The target is a bacterial 2-iminobutanoate/2-iminopropanoate deaminase: MKNIKITCKNAPKAIGPYSHAVEASGKLLFVSGQLPVDPKTNKFVARGIVEQTQQALMNAKAILKTAGYELTDICKTTVFLSDIQNFTAMNQVYAEILGEVNPARSAFEVANLPLGALVEIELIASK

The starting binder is a nanobody: QVQLQESGGGLVQAGGSLRLSCKASGITLRIYSNTWYRQAPGKERELVALIDNSGKIYTVDSVKGRFTISRDNVQNTVYLEMNNLKPEDTAVYYCNARDEDDWRQYWGQGTQVTVSS

Predicted complex (target, then binder):
Amino acid sequence: MKNIKITCKNAPKAIGPYSHAVEASGKLLFVSGQLPVDPKTNKFVARGIVEQTQQALMNAKAILKTAGYELTDICKTTVFLSDIQNFTAMNQVYAEILGEVNPARSAFEVANLPLGALVEIELIASK
Amino acid sequence: QVQLQESGGGLVQAGGSLRLSCKASGITLRIYSNTWYRQAPGKERELVALIDNSGKIYTVDSVKGRFTISRDNVQNTVYLEMNNLKPEDTAVYYCNARDEDDWRQYWGQGTQVTVSS
């Protein structure tokens, strides 16, 4: 089953690397929120928002591959930020990796993240 | 027609400095997010530094303290001041401008930076 991107002319335009909605009817995979931990060393990536976003998304990609899914199967993401001022830099990295997929997305600031992380990313895939 | 033109690249010895420029026509850079990317041979393109439309700056950790992004509103130009250059900084450097209101982006053609040891 393919994910179907929905665009609504009567809603505010989607400004960014996401869709208004994604209709999914396939086998669901729920991926736990990914912190920017290097899987080779099992250590937190104590770098800035660009490096942490890259690591979190690479971790999610590895989990998808293990489950037999691909990035193109992602239908929903949630991006948790410890500081909304990091949104533009996070968004540039996110767009380079997921800008062709355009999942439905929420991105927002939270009070704290585990390990003092700048970003955590969870996602849902369907195929 | 929108054009971004990078300049200021070249060959420099390790420990040296270069100033990259990205001059724009057809848009006003100040109201865009402006990003310098680089791509070394055989590697993925990576973000180096960003100045957003509010003037907030981000610089990646590998170049923090050595590289500084800035914008000159009069010249409609964004700069990357690169100091204490290392061989691992060798790459083609690209200027990017992204409109945060409609998500359109524009790229320059790139300028080569080569740091000899």

Residues are numbered sequentially along each chain, without an antibody numbering scheme. All structures and binding outcomes here are computational predictions, and none is an experimental measurement.

The site spans the target's helical stretch from Gln85 to Glu96, the segment from Ala46 to Glu51, and the loop holding Ile15, Gly16 and Pro17. From the binder's CDR2, Leu50 lies against target Thr88 and Gln92, Lys56 against Gln85, and Tyr58 against Gly48, Ile49, Val50 and Ala89. From CDR3, Arg98 hydrogen-bonds to target Gln92, and Trp103 rests on Gly16, Pro17 and Asn91. The binder's framework also takes part: Tyr37 hydrogen-bonds to target Gln92 and Glu96, Leu47 and Val60 meet Val50, and Asp61 sits by Arg47 and Glu51.

Each variant changes the binder and is compared with the parent, meaning the best design up to that point.

Asn53Asp/Tyr58Trp/Asp101Ser computes as strongly positive for binding against the starting design, and becomes the parent. Tyr58 hydrogen-bonds to target Glu51 and the Val50 backbone. Trp58 gives up those bonds, forms one to target Asn86, and lies on Thr88 and Ala89, where its broad indole ring plausibly covers the helix better. Binder position 53 makes no lasting contact, position 101 only grazes target Ile15 either way, and Arg98 loses its bond to target Gln92. The tryptophan is the most visible difference, but this variant cannot divide the credit.

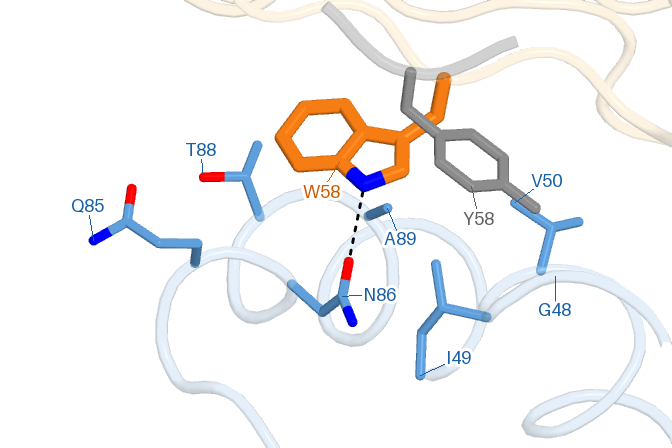
Tyr58Trp near target Val50, Asn86, Thr88 and Ala89, with the old side chain gray, the new one orange and target residues blue. In every panel, a dashed line is a polar contact in that particular model; the text counts only contacts that most of the models share.

Compared with the parent, the binder carrying Leu50Tyr/Lys56Thr/Arg98Ile shows a large loss of predicted affinity. In the parent, Leu50 rests on target Gln92, Lys56 on Gln85, and Arg98 brushes Gln92 and Ala95. The variant has no reliable bound structure, so its contacts are unknown. Tyrosine may crowd the helix, while the shorter threonine and isoleucine may fall short of it.

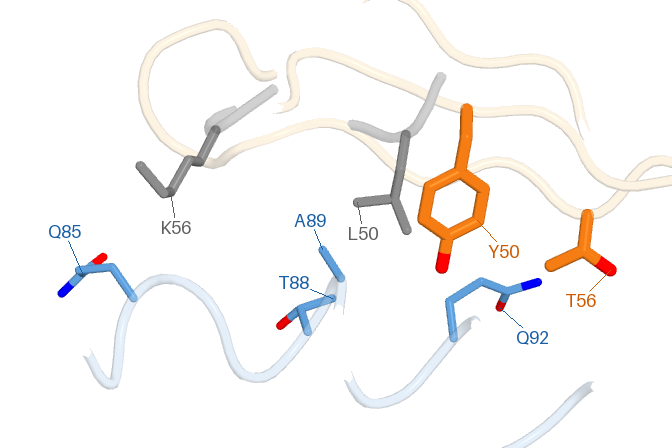
Leu50Tyr and Lys56Thr beside target Gln85, Thr88, Ala89 and Gln92.

For Ile57Pro, we'd expect much weaker binding than the parent's. Ile57 has no lasting contact with the target, yet the variant cannot be placed with confidence. Proline restricts the backbone and removes its amide hydrogen, which could distort the strand carrying the binder's Lys56 and Trp58.

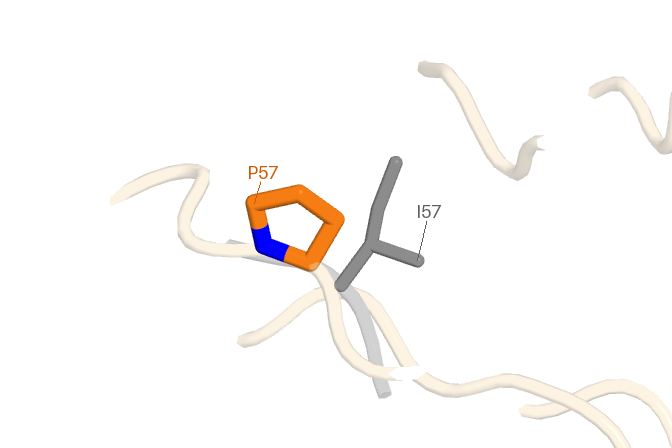
Ile57Pro, with no target residue near enough to be drawn.

After Thr35Ser/Leu50Phe/Ser101Lys, predicted affinity is far lower, and the binding geometry is uncertain. The parent's Thr35 and Leu50 both meet target Gln92, the former only lightly, and Ser101 skims Ile15. A rigid ring at binder position 50 may fit poorly, although the lost methyl group at 35 or the new charge at 101 could also matter.

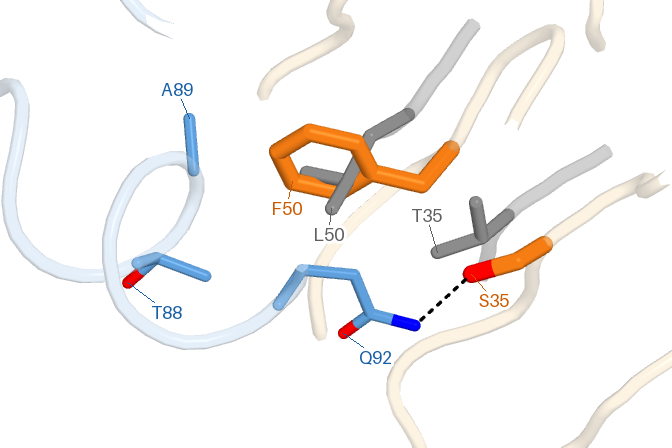
Leu50Phe and Thr35Ser near target Thr88, Ala89 and Gln92.

Per the model, Glu100Asp probably lowers affinity sharply, leaving no dependable pose. Glu100 only brushes target Ile15 and Thr88, so the contacts do not explain so large an effect. Holding the same charge closer to the backbone might disturb CDR3.

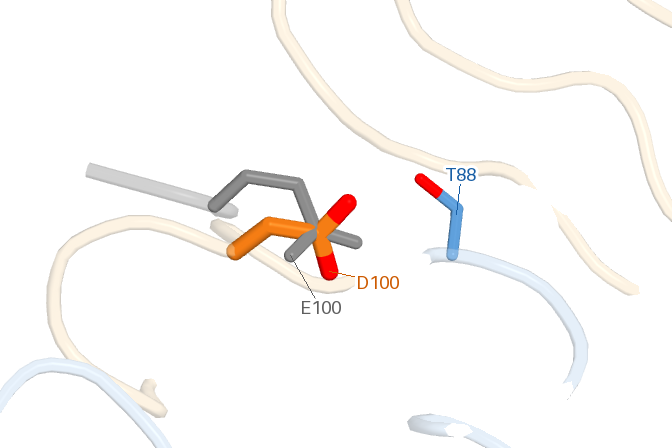
Glu100Asp, overlaid on the parent's pose, near target Thr88.

Trp103Leu computes as strongly negative for binding, with no trustworthy complex. The parent's Trp103 spans target Gly16, Pro17 and Asn91. Flat aromatic rings pack well against proline and the exposed backbone of glycine, and a small, branched leucine probably cannot cover that surface.

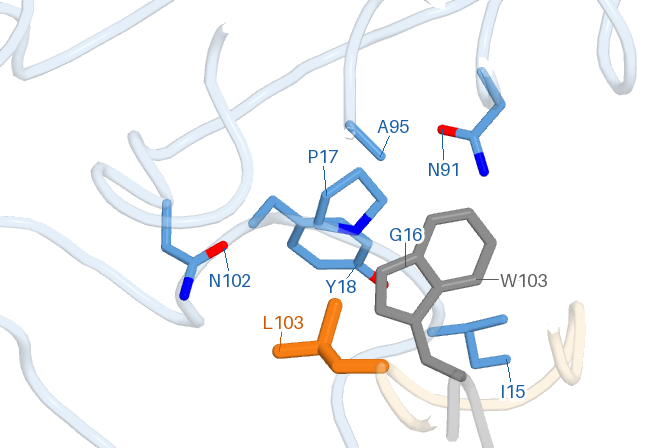
Trp103Leu near target Gly16, Pro17 and Asn91.

Relative to the parent, the binder carrying Trp103Met shows a steep drop in modelled affinity, and its placement is unresolved. Methionine is longer and more flexible than leucine, but it too lacks a ring. Together, these single changes suggest that the patch at target Gly16 and Pro17 needs more than hydrophobicity.

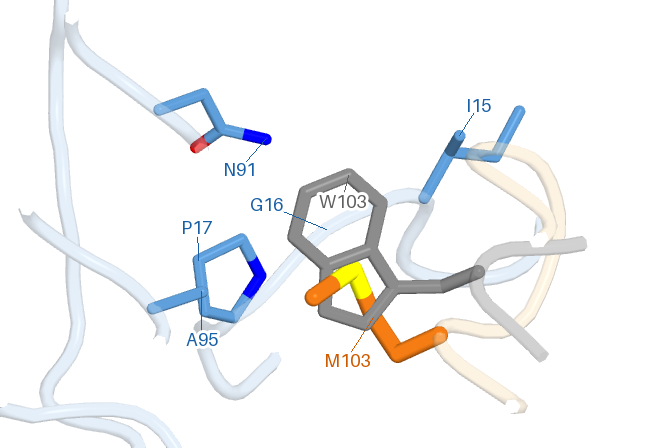
Trp103Met near target Ile15, Gly16, Pro17 and Asn91.

With Leu50Thr, we'd expect binding to be far weaker than the parent's, and no clear pose emerges. Threonine is shorter and more polar than the leucine that leans on target Gln92, and may leave a gap against the helix. Because this change comes alone, it shows that binder position 50 is sensitive in its own right.

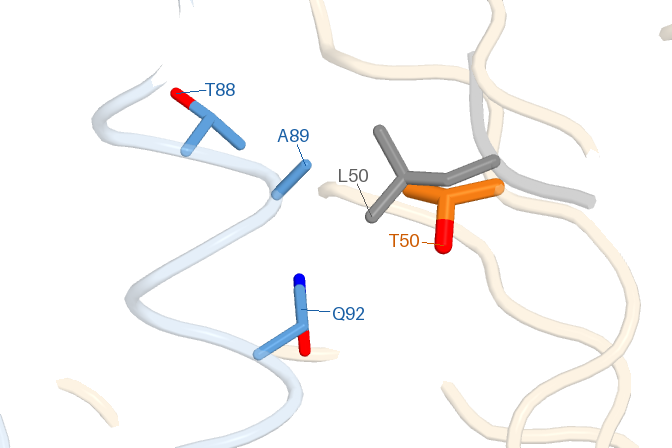
Leu50Thr facing target Thr88, Ala89 and Gln92.

After Ser33Glu, computed affinity is much lower, and the binder has no well-defined position. Ser33, in CDR1, just reaches target Thr88. A light contact need not mean spare room, and glutamate may push both bulk and charge into a narrow space.

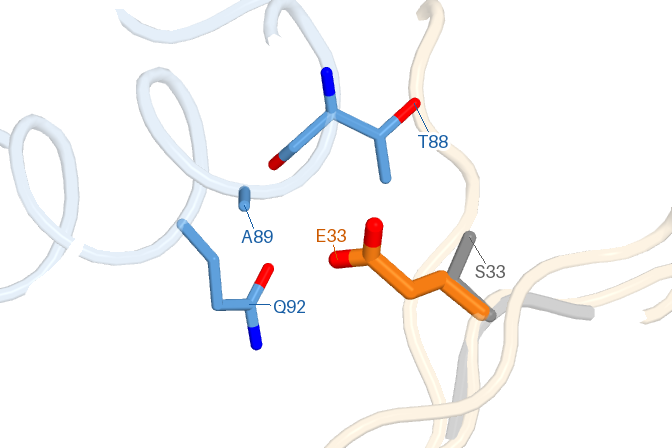
Ser33Glu, overlaid on the parent's pose, near target Thr88, Ala89 and Gln92.

The model suggests that Ser33Arg/Lys56Arg/Ser101Asp greatly lowers affinity, and it gives no convincing complex. Arginine at binder position 33 could crowd target Thr88, as glutamate might. However, the variant also replaces the lysine lying on target Gln85 and restores an acid near Ile15, so the cause remains open.

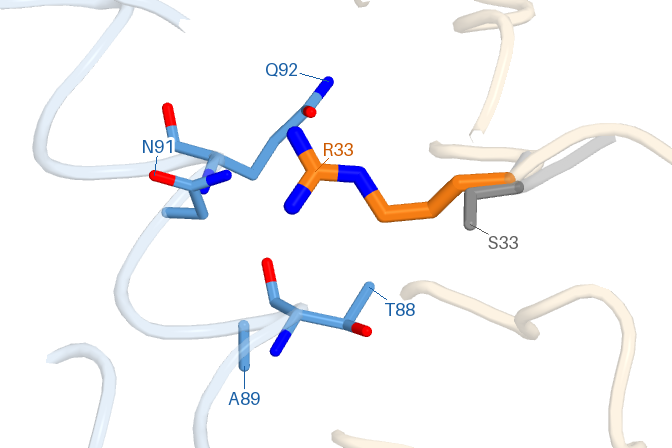
Ser33Arg, overlaid on the parent's pose, near target Thr88, Ala89, Asn91 and Gln92.

Computed against the parent, Ser33Asn/Asp52Asn/Trp103Leu is heavily negative for binding, without a reliable pose. The parent's Asp52 sits against target Thr88, which Ser33 also grazes. Since Trp103Leu alone causes a large predicted loss, we learn little about either asparagine.

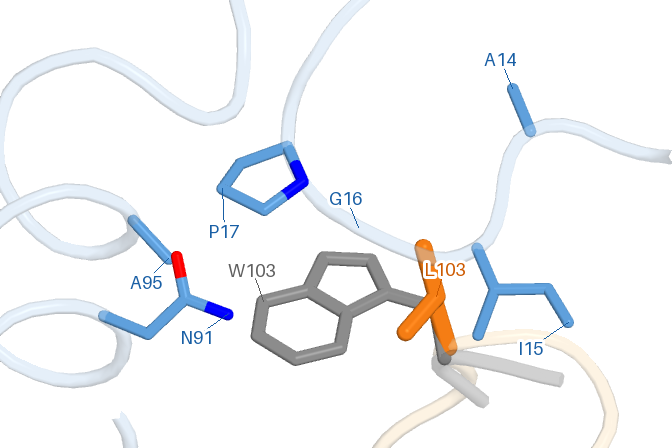
Trp103Leu, overlaid on the parent's pose, near target Gly16, Pro17 and Asn91.

Next to the parent, the binder carrying Asp52Glu/Arg98Ser/Asp102Ile shows a major loss of predicted affinity and cannot be positioned reliably. It lengthens the acid lying on target Thr88, shortens the side chain reaching toward Gln92 and Ala95, and removes a negative charge close to Lys13. Any of these could contribute.

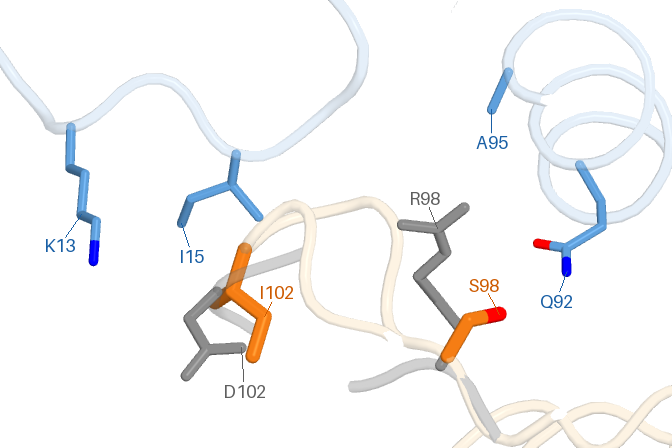
Asp102Ile and Arg98Ser, overlaid on the parent's pose, near target Lys13, Ile15, Gln92 and Ala95.

For Arg98Glu, we'd expect binding well below the parent's, and the bound arrangement is uncertain. Arg98 makes only glancing contact with target Gln92 and Ala95 in this parent. Reversing its charge may be costly because this end of the target helix carries Glu96 and the binder's CDR3 is already acidic.

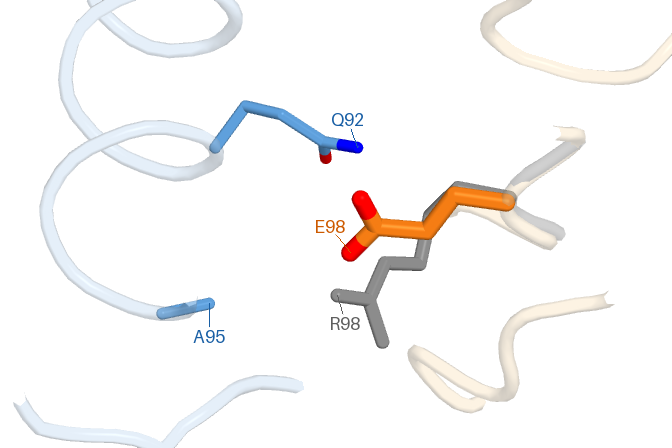
Arg98Glu, overlaid on the parent's pose, near target Gln92 and Ala95.

After Leu50Ile/Arg98Phe/Ser101Asp, predicted affinity is lower, though the drop is more moderate and a bound structure remains. Ile50 keeps the contact with target Gln92 and adds Ala89, Phe98 settles on Ala95, and the binder's Thr35 moves against Gln92. Asp101 grazes target Ala14 instead of Ile15. The added packing does not translate into a gain, perhaps because losing arginine and adding aspartate makes CDR3 more negative.

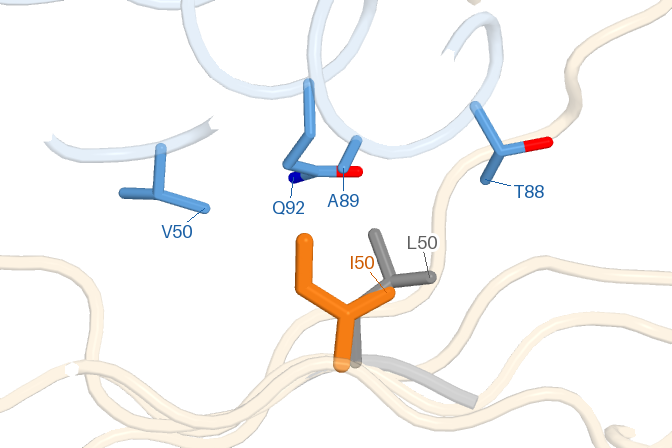
Leu50Ile near target Val50, Thr88, Ala89 and Gln92.

Per the model, Glu100Gln probably boosts affinity, and this variant becomes the parent. Gln100 still skims target Ile15 and no longer touches Thr88, so no new contact accounts for the gain. Glutamine keeps glutamate's length without its charge. Given the result with aspartate, a reasonable inference is that an acid is unwelcome here, especially a short one.

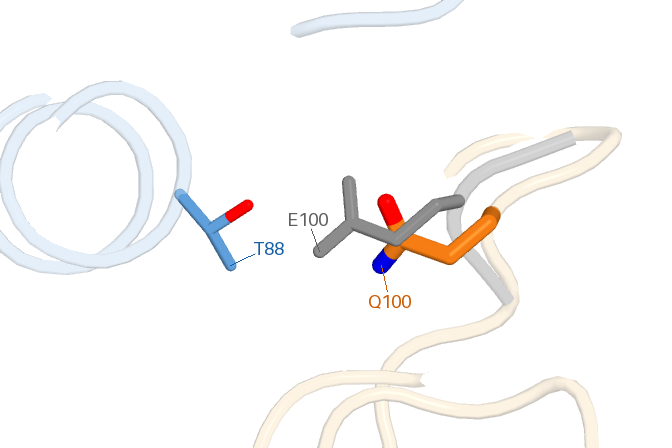
Glu100Gln near target Thr88.

Arg30Ser/Tyr32Ala/Gln100Leu computes as positive for binding, and all of its changes are carried forward in the new parent. Binder positions 30 and 32 have no lasting target contact before or after, and Leu100 grazes target Ile15 much as glutamine does. Leucine may suit that nonpolar neighbor, or the trimmed CDR1 may settle differently, but the contacts do not tell us which change helps.

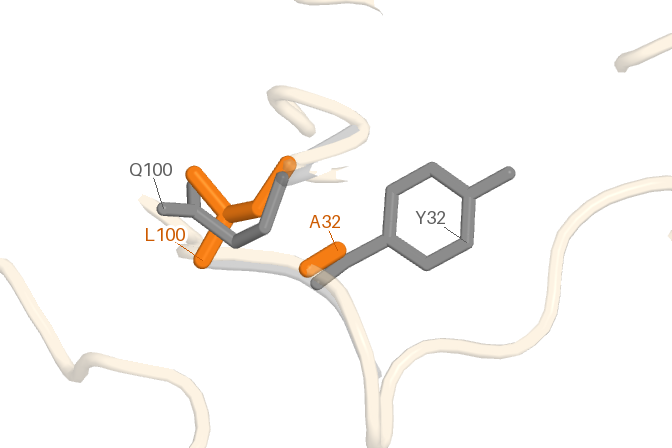
Gln100Leu and Tyr32Ala, with no target residue near enough to be drawn.

Compared with the parent, the binder carrying Trp58Tyr shows a loss of predicted affinity. Trp58 lies on target Ile49, Asn86, Thr88 and Ala89 and hydrogen-bonds to Asn86. Tyrosine shifts back toward Gly48, Ile49 and Val50 and bonds to Glu51. This reversal isolates the position and supports a real contribution from tryptophan in the model, probably through its hold on the helix around target Asn86.

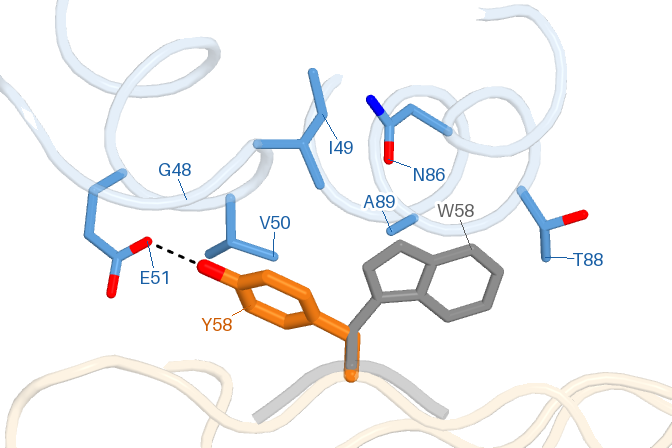
Trp58Tyr among target Ile49, Val50, Glu51, Asn86, Thr88 and Ala89.

For Leu50Lys/Arg98Leu/Ser101Gly, we'd expect far weaker binding than the parent's, and no credible pose is found. In this parent, Arg98 hydrogen-bonds to target Gln92, which a leucine side chain cannot do. Lysine puts a charge where Leu50 meets the same glutamine, and glycine may loosen CDR3 near target Ile15. Their effects cannot be separated.

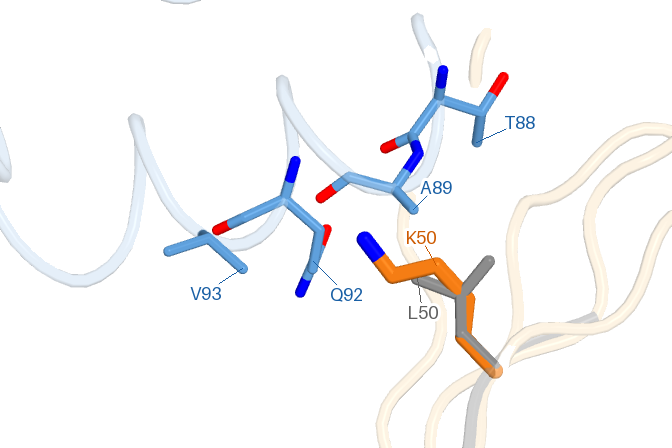
Leu50Lys, overlaid on the parent's pose, near target Thr88, Ala89, Gln92 and Val93.

The best design overall carries Arg30Ser/Tyr32Ala/Asn53Asp/Tyr58Trp/Glu100Leu/Asp101Ser. It has a confidently modelled interface and is predicted to bind far better than the starting nanobody.

Its sequence is: QVQLQESGGGLVQAGGSLRLSCKASGITLSIASNTWYRQAPGKERELVALIDDSGKIWTVDSVKGRFTISRDNVQNTVYLEMNNLKPEDTAVYYCNARDLSDWRQYWGQGTQVTVSS

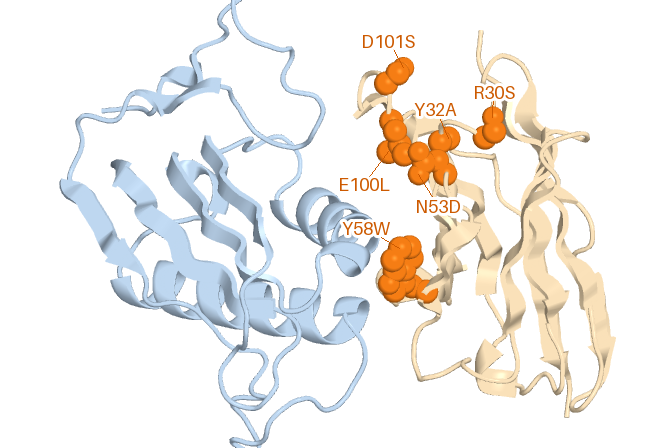
The whole final complex, with the target pale blue, the binder pale orange and the side chains that differ from the start as orange spheres.

For this target, the predictions favor a binder with two tryptophan anchors. Trp58 covers target Ile49, Thr88 and Ala89 and bonds to Asn86, outperforming tyrosine. Trp103 covers target Gly16, Pro17 and Asn91, where neither leucine nor methionine can stand in.

Between these anchors, target Gln92 takes hydrogen bonds from the binder's Tyr37, Asn96 and Arg98 and packs against Leu50. The predictions favor keeping that medium-sized aliphatic leucine and the long, positive arginine, since every variant replacing either does worse. The binder's Asp52 and Lys56 meet target Thr88 and Gln85, while its framework residues Leu47, Val60 and Asp61 cover target Val50, Arg47 and Glu51, though none of these is tested alone.

Elsewhere on the binder, the predictions favor a small serine at 33 and an uncharged side chain, glutamine or leucine, at 100. They argue against proline at 57, an acid at 33, 98 or 100, and assuming that a residue with little target contact is free to change.